Scientist: The target is a coil containing protein from unclassified Caudoviricetes: MTKHRHYDLIVAKAANMDLVVFIKLGDQWQVTGCHDNQVINIASHYDYFLCLHQHKEACLHWLKGGEIECLEGGTWLPFRRSHEWKKEAAVMNPTTKIRIKPKKEKRWIAYNRTTGSTYGTFDTKEVCEGYHPEHQHIEIEAEV

The starting nanobody, numbered sequentially, is: EVQLVESGGGLVQAGGSLRLSCVASGIIDSGSGRAWYRQPPGNERDWVATITPDGIHYADSVKGRFTVSRDNAKNTLYLQMNSLEPEDTATYYCWDFNNKIWGQGTLVTVSS

The predicted pose of the binder on its target:
Amino acid sequence: MTKHRHYDLIVAKAANMDLVVFIKLGDQWQVTGCHDNQVINIASHYDYFLCLHQHKEACLHWLKGGEIECLEGGTWLPFRRSHEWKKEAAVMNPTTKIRIKPKKEKRWIAYNRTTGSTYGTFDTKEVCEGYHPEHQHIEIEAEV
Amino acid sequence: EVQLVESGGGLVQAGGSLRLSCVASGIIDSGSGRAWYRQPPGNERDWVATITPDGIHYADSVKGRFTVSRDNAKNTLYLQMNSLEPEDTATYYCWDFNNKIWGQGTLVTVSS
Repeated sequence: MTKHRHYDLIVAKAANMDLVVFIKLGDQWQVTGCHDNQVINIASHYDYFLCLHQHKEACLHWLKGGEIECLEGGTWLPFRRSHEWKKEAAVMNPTTKIRIKPKKEKRWIAYNRTTGSTYGTFDTKEVCEGYHPEHQHIEIEAEV
Repeated sequence: EVQLVESGGGLVQAGGSLRLSCVASGIIDSGSGRAWYRQPPGNERDWVATITPDGIHYADSVKGRFTVSRDNAKNTLYLQMNSLEPEDTATYYCWDFNNKIWGQGTLVTVSS
């Protein structure tokens, strides 16, 4: 007896019809169309991926080549998996914390060595100096 | 013998419209998906749109401008192209997923 190529994926979808289904067409991943949630439209010659609805945005970003991270032991770690769907994937677990990797940019702060006060952030050193010319001006890396 | 034949290509001004046809001859499994691709001059073949059982999907670059439709009685797939841009200039191909065949292509040239 030959199983359907997407047997595990179909079983997972049948067990939870709220799962988000992605289809790869050409080189592009897309959310499948809005259809009656009583129907499973999975054909053997396409590639598919599933995730819980709570992970939809991060999962789509990752499928399109973006970077995402998982929270493990208090630390955000890069998510390094193939785009082959497996039922044990982190995106199928409701307790997993997943985020789109934050961008980091160079920013400037002004620091008063006498009081320990900081002011900022500023996009450039010149702007920082314009607001606080009498303080120390320090380049930092900040999340954006 | 199974064949796909594209037609309807031509020269059109930017902002114009054009309708392509893909006629299937021979016996083609109607349960198969069918797609439009395009190959810009000097570039690789790019996906344009696919009709599948779950619906019709479009590449981001053509959403809102291109529409796929089908006439099952004529075994014909259509691509309605509106608001054409010079970047749409390409040879357009029809693809059948089940038989794994391409048509010969039809050239679309969009002038500014």

Colleague: The structures and binding outcomes are all predictions, with no measurements behind them.

Scientist: The first round is G33S+T52R+Y58K. Binder G33 grazes target H45 and Y46, T52 rests on Y46, and Y58 makes a backbone hydrogen bond to target Q30. Which way does binding move?

Colleague: Predicted binding deteriorates sharply, and no reliable pose emerges. Arginine may crowd target Y46, but the three swaps cannot be separated.

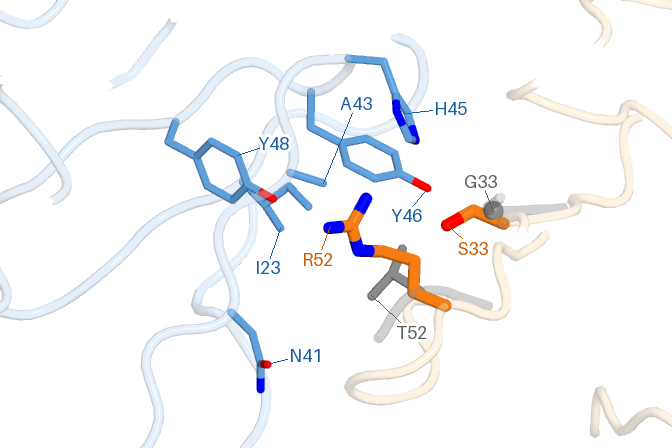
T52R and G33S on the earlier pose near target H45 and Y46, with old side chains gray, new ones orange and target residues blue. Here and below, any dashes link polar atoms that lie close in one sampled model; the description keeps to bonds found in a majority of the models.

Scientist: Does Y58P alone, at that backbone bond to target Q30, weaken the interaction?

Colleague: Yes, greatly, in the prediction, leaving no convincing pose. Proline lacks an amide hydrogen and restricts the backbone, which probably disrupts this pairing.

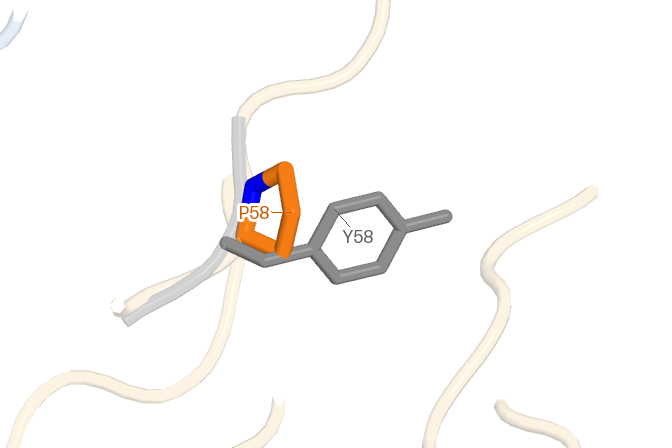
Y58P on the earlier pose, with no target residue close enough to draw.

Scientist: Next is D54N+I56P+Y58H. Binder D54 lies against target T32 and N41, I56 has no lasting contact, and Y58 bonds to target Q30. Beneficial, detrimental or neutral?

Colleague: Beneficial, as predicted, and it becomes the best design so far. N54 hydrogen-bonds to target T32 and N41, including the N41 backbone, and binder H57 gains a bond to T32. H58 keeps the backbone bond, while P56 stays unengaged. Asparagine can donate hydrogen bonds where aspartate cannot, which may help, though no swap is isolated.

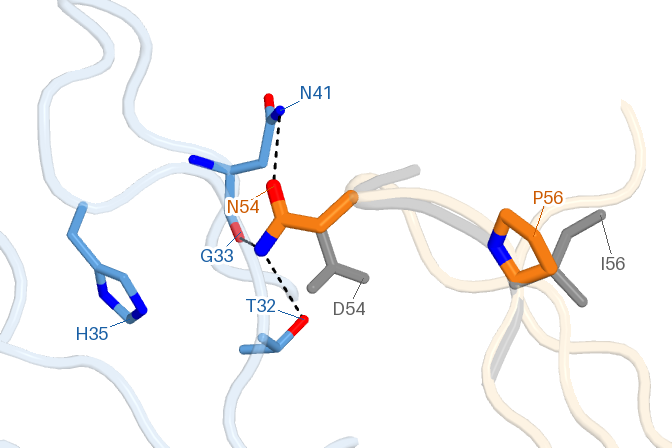
D54N and I56P with target T32, G33 and N41.

Scientist: Does N54R, replacing that partner of target T32 and N41, impair binding?

Colleague: Yes, modelled binding is severely impaired, with no dependable pose. Arginine is probably too long for the space asparagine fills.

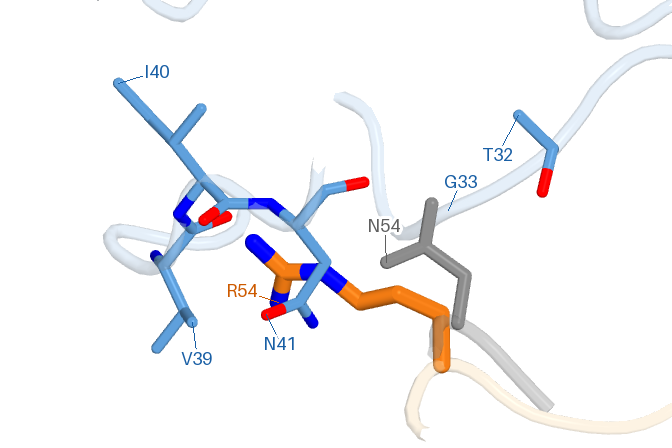
N54R on the earlier pose near target T32, G33 and N41.

Scientist: Binder G55 has no steady partner. What is expected of G55D against the best design so far?

Colleague: Binding is likely improved, and the swap carries forward. D55 hydrogen-bonds to target T32 and the backbone of target G33, while binder H57 gains packing against target Q30. That apparently outweighs binder N54 losing its T32 bond and W47 its Q30 contact.

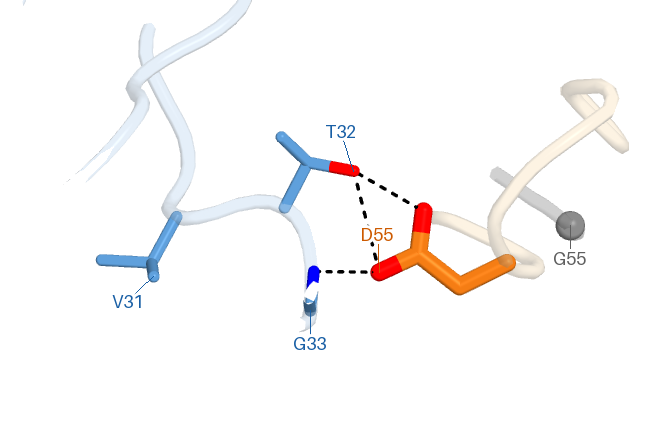
G55D with target V31, T32 and G33.

Scientist: Now S32G+T52L+H57L. Binder S32 has a backbone bond to target H45, T52 brushes target I23, L25 and Y46, and H57 sits against target L25, Q30 and T32, bonding to Q30. Is this a weaker binder?

Colleague: Yes, it is predicted to be far weaker, and its placement is uncertain. Leucine cannot reproduce histidine's side-chain hydrogen bonding, which is one possible cause.

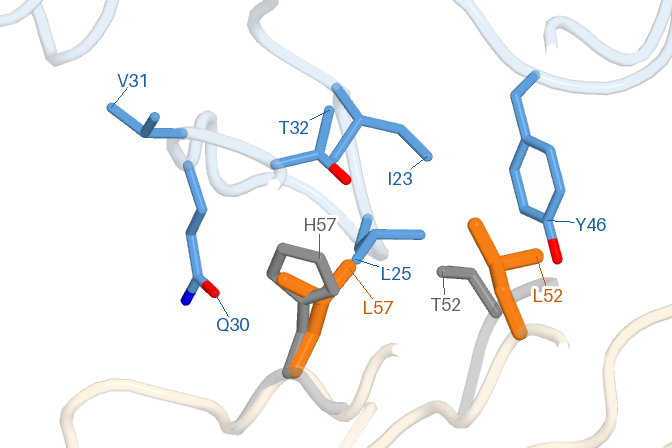
H57L and T52L on the earlier pose near target L25, Q30, T32 and Y46.

Scientist: In S32N+N54Q+D55Q, the old residues bond to target H45, N41, and T32 plus G33, respectively. In which direction does binding change?

Colleague: Computed binding deteriorates steeply, without a credible pose. The longer glutamines may overshoot their partners.

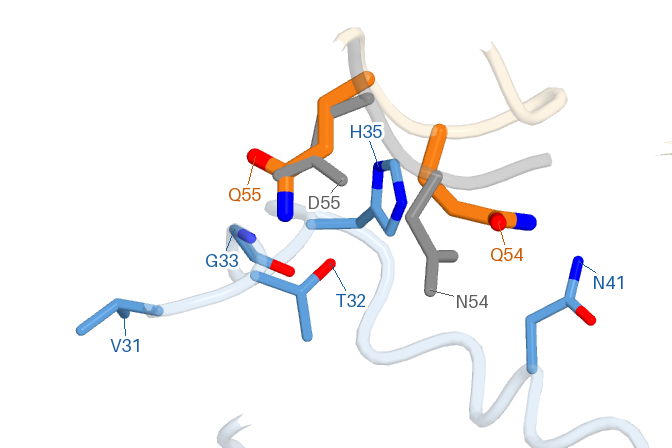
N54Q and D55Q on the earlier pose near target T32, G33 and N41.

Scientist: Take S32A+G33D+F97W. Binder S32 bonds to target H45, binder G33 skims target Y46, and F97 leans on both. Does the interaction weaken?

Colleague: No, it is predicted to tighten, and all three swaps are kept. A32 has no steady contact, but D33 bonds to target H45 and rests on Y46. W97 covers both and adds a hydrogen bond to Y46. Combining aromatic packing with polar bonds plausibly suits these two rings, though the credit cannot be divided.

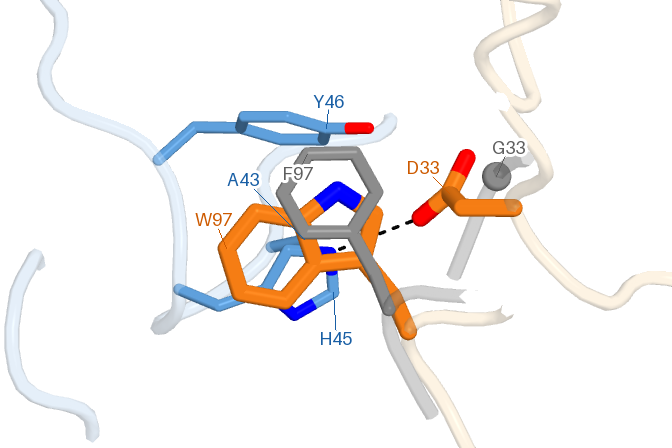
F97W and G33D with target A43, H45 and Y46.

Scientist: How would you label P53Y+H57W+A59H? Binder P53 touches target N41, H57 contacts target L25 and bonds to Q30 and T32, and A59 just reaches target Q28 and Q30.

Colleague: Strongly detrimental, by prediction. Y53 still touches target N41, H59 meets target Q28, and W57 packs more widely but without histidine's bonds. Binder N54 loses its bond to the target N41 backbone, and D55 its hold on target T32. New bonds from binder D60 and K63 apparently cannot compensate for a loop disturbed by bulk.

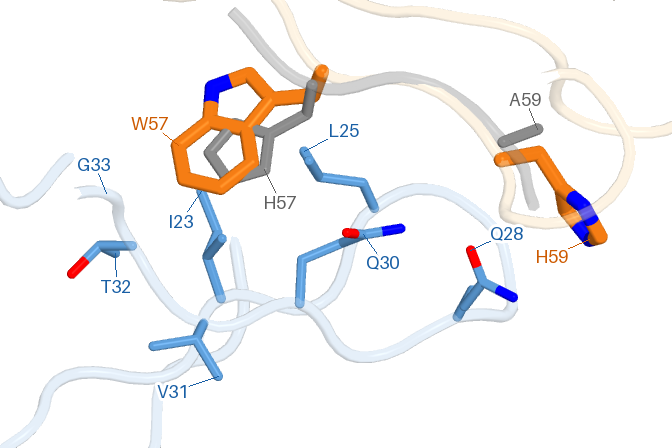
H57W and A59H with target L25, Q28, Q30 and T32.

Scientist: Does T50I+N54Q+W97S impair binding? Binder T50 contacts target L25, N54 meets target G33 and N41, and W97 covers target H45 and Y46.

Colleague: Yes, predicted binding is heavily impaired. I50 retains target L25, and Q54 bonds to target N41 and Y48, but S97 has no steady partner. Lost aromatic packing is a likely contributor, and binder K63 also comes near the like-charged target K64.

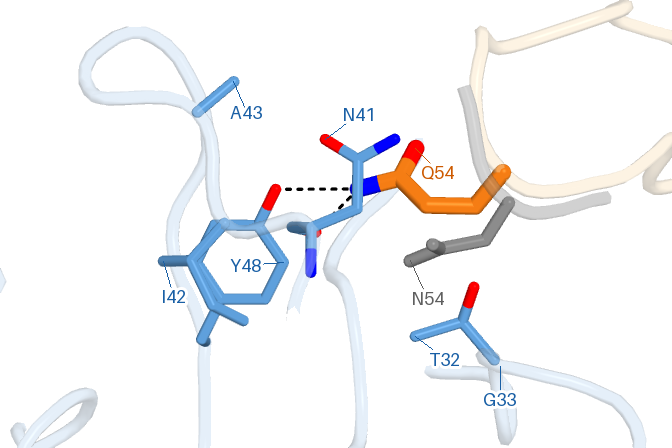
N54Q with target G33, N41 and Y48.

Scientist: Binder D33 bonds to target H45 and touches Y46. What is the expectation for D33Y?

Colleague: Likely much impaired relative to the best design so far. Y33 lies against target A43 and Y46 but drops the H45 bond, suggesting that extra bulk cannot replace a short, acidic partner.

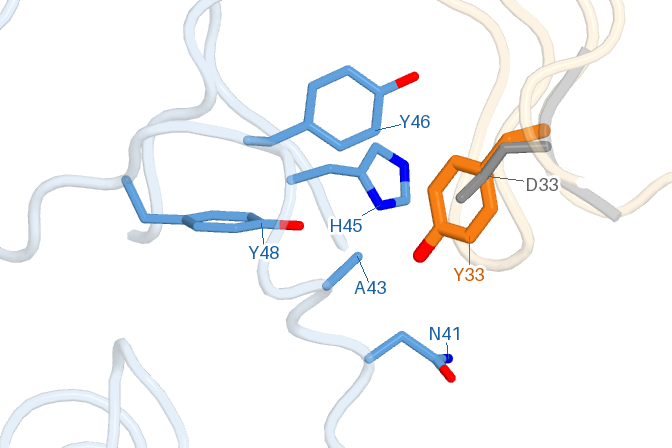
D33Y with target A43, H45 and Y46.

Scientist: Binder P53 rests on target N41. Does P53I make a weaker binder?

Colleague: Yes, weaker as modelled. I53 keeps that contact, but binder N54 loses its bond to the N41 backbone, and H57 its bond to target T32. Proline probably shapes the loop for its neighbours.

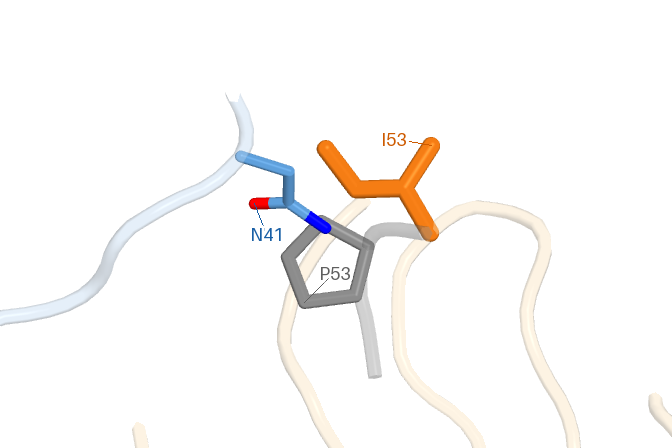
P53I with target N41.

Scientist: For T52V+N54Q+A59F, the old residues touch target Y46, G33 plus N41, and, faintly, Q28 plus Q30. Which way does binding go?

Colleague: It is predicted to fall a long way. With no trustworthy pose, the contacts cannot say why.

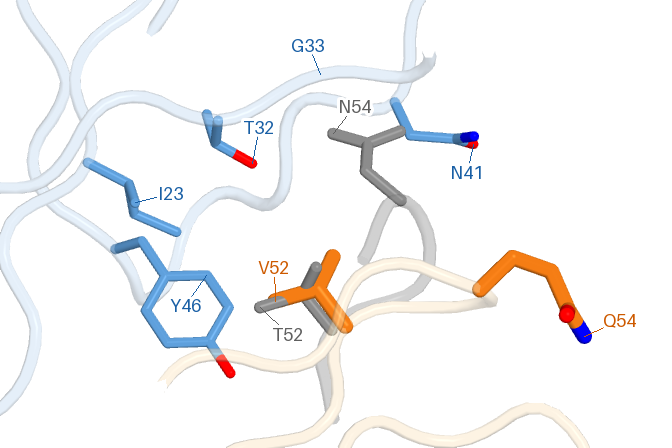
N54Q and T52V on the earlier pose near target G33, N41 and Y46.

Scientist: Does D33W+T52N+N54L weaken the interaction? Binder D33 bonds to target H45, T52 touches target Y46, and N54 bonds to the target N41 backbone.

Colleague: Yes, the computed interaction weakens drastically, and no pose is convincing. Replacing two hydrogen-bonding side chains with hydrophobic ones may be responsible.

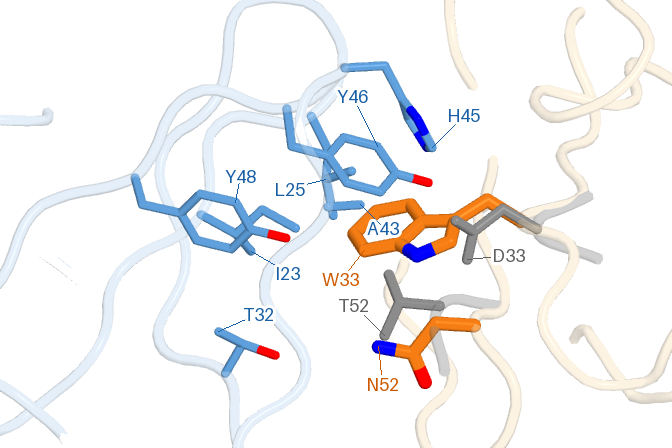
D33W and T52N on the earlier pose near target H45 and Y46.

Scientist: D33N+T50D+N54S changes the partners of target H45 and Y46, L25, and G33 and N41, respectively. Beneficial, detrimental or neutral?

Colleague: Highly detrimental in the prediction, with the pose unresolved. A charge beside the hydrophobic target L25 could be costly, though the other swaps may matter too.

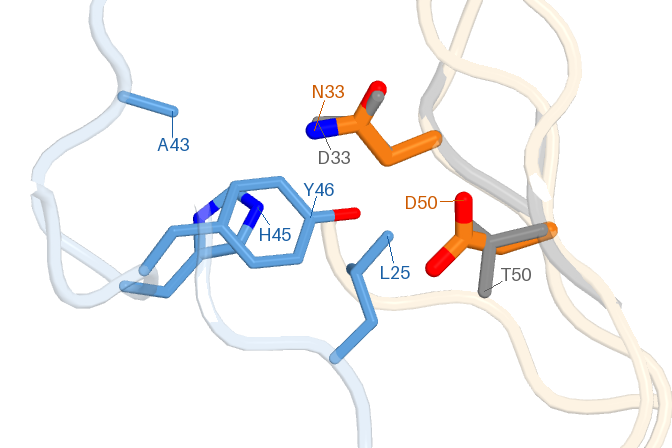
D33N and T50D on the earlier pose near target L25, H45 and Y46.

Scientist: Does D33E+P53A+D55E impair binding? Binder D33 bonds to target H45, P53 touches target N41, and D55 bonds to target T32 and G33.

Colleague: Yes, binding is predicted to suffer. All three keep those partners, and E33 adds a bond to target Y46. Yet binder N54 and H57 lose the same bonds as with P53I, again suggesting a role for proline in loop shape.

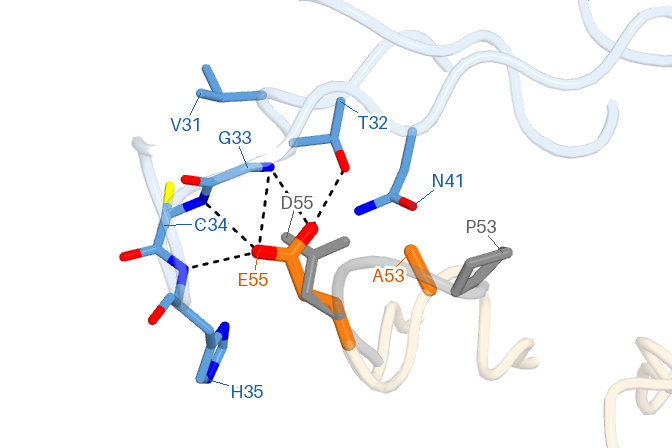
D55E and P53A with target T32, G33 and N41.

Scientist: Which design is best overall?

Colleague: The one carrying S32A+G33D+D54N+G55D+I56P+Y58H+F97W. It is predicted to bind far better than the start, with a confidently modelled interface: EVQLVESGGGLVQAGGSLRLSCVASGIIDSGADRAWYRQPPGNERDWVATITPNDPHHADSVKGRFTVSRDNAKNTLYLQMNSLEPEDTATYYCWDWNNKIWGQGTLVTVSS

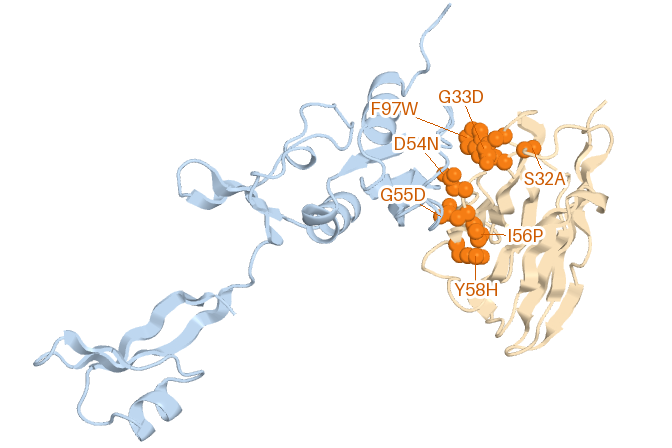
The whole final complex, with the target pale blue, the binder pale orange and side chains that differ from the start as orange spheres.

Scientist: What does this target want from a binder?

Colleague: The predictions favor a short acid at binder position 33 and tryptophan at 97, together engaging target H45 and Y46. In CDR2 they favor P53 for shape, compact polar N54 and D55 for target N41, T32 and G33, and H57 to both pack and hydrogen-bond at target Q30 and T32.

They also favor keeping small, uncharged binder T50 against target L25, T52 against target Y46, and a backbone at binder position 58 that can bond to target Q30. In the framework, W47 contacts the target around L25 and D60 forms a salt bridge with target K64, though neither is varied.

They disfavor proline at binder position 58, arginine at 54, tyrosine at 33 and replacing P53. Glutamine at 54, bulk at 52, charge at 50 and a small residue at 97 also look unfavorable, but that evidence comes only from combined swaps.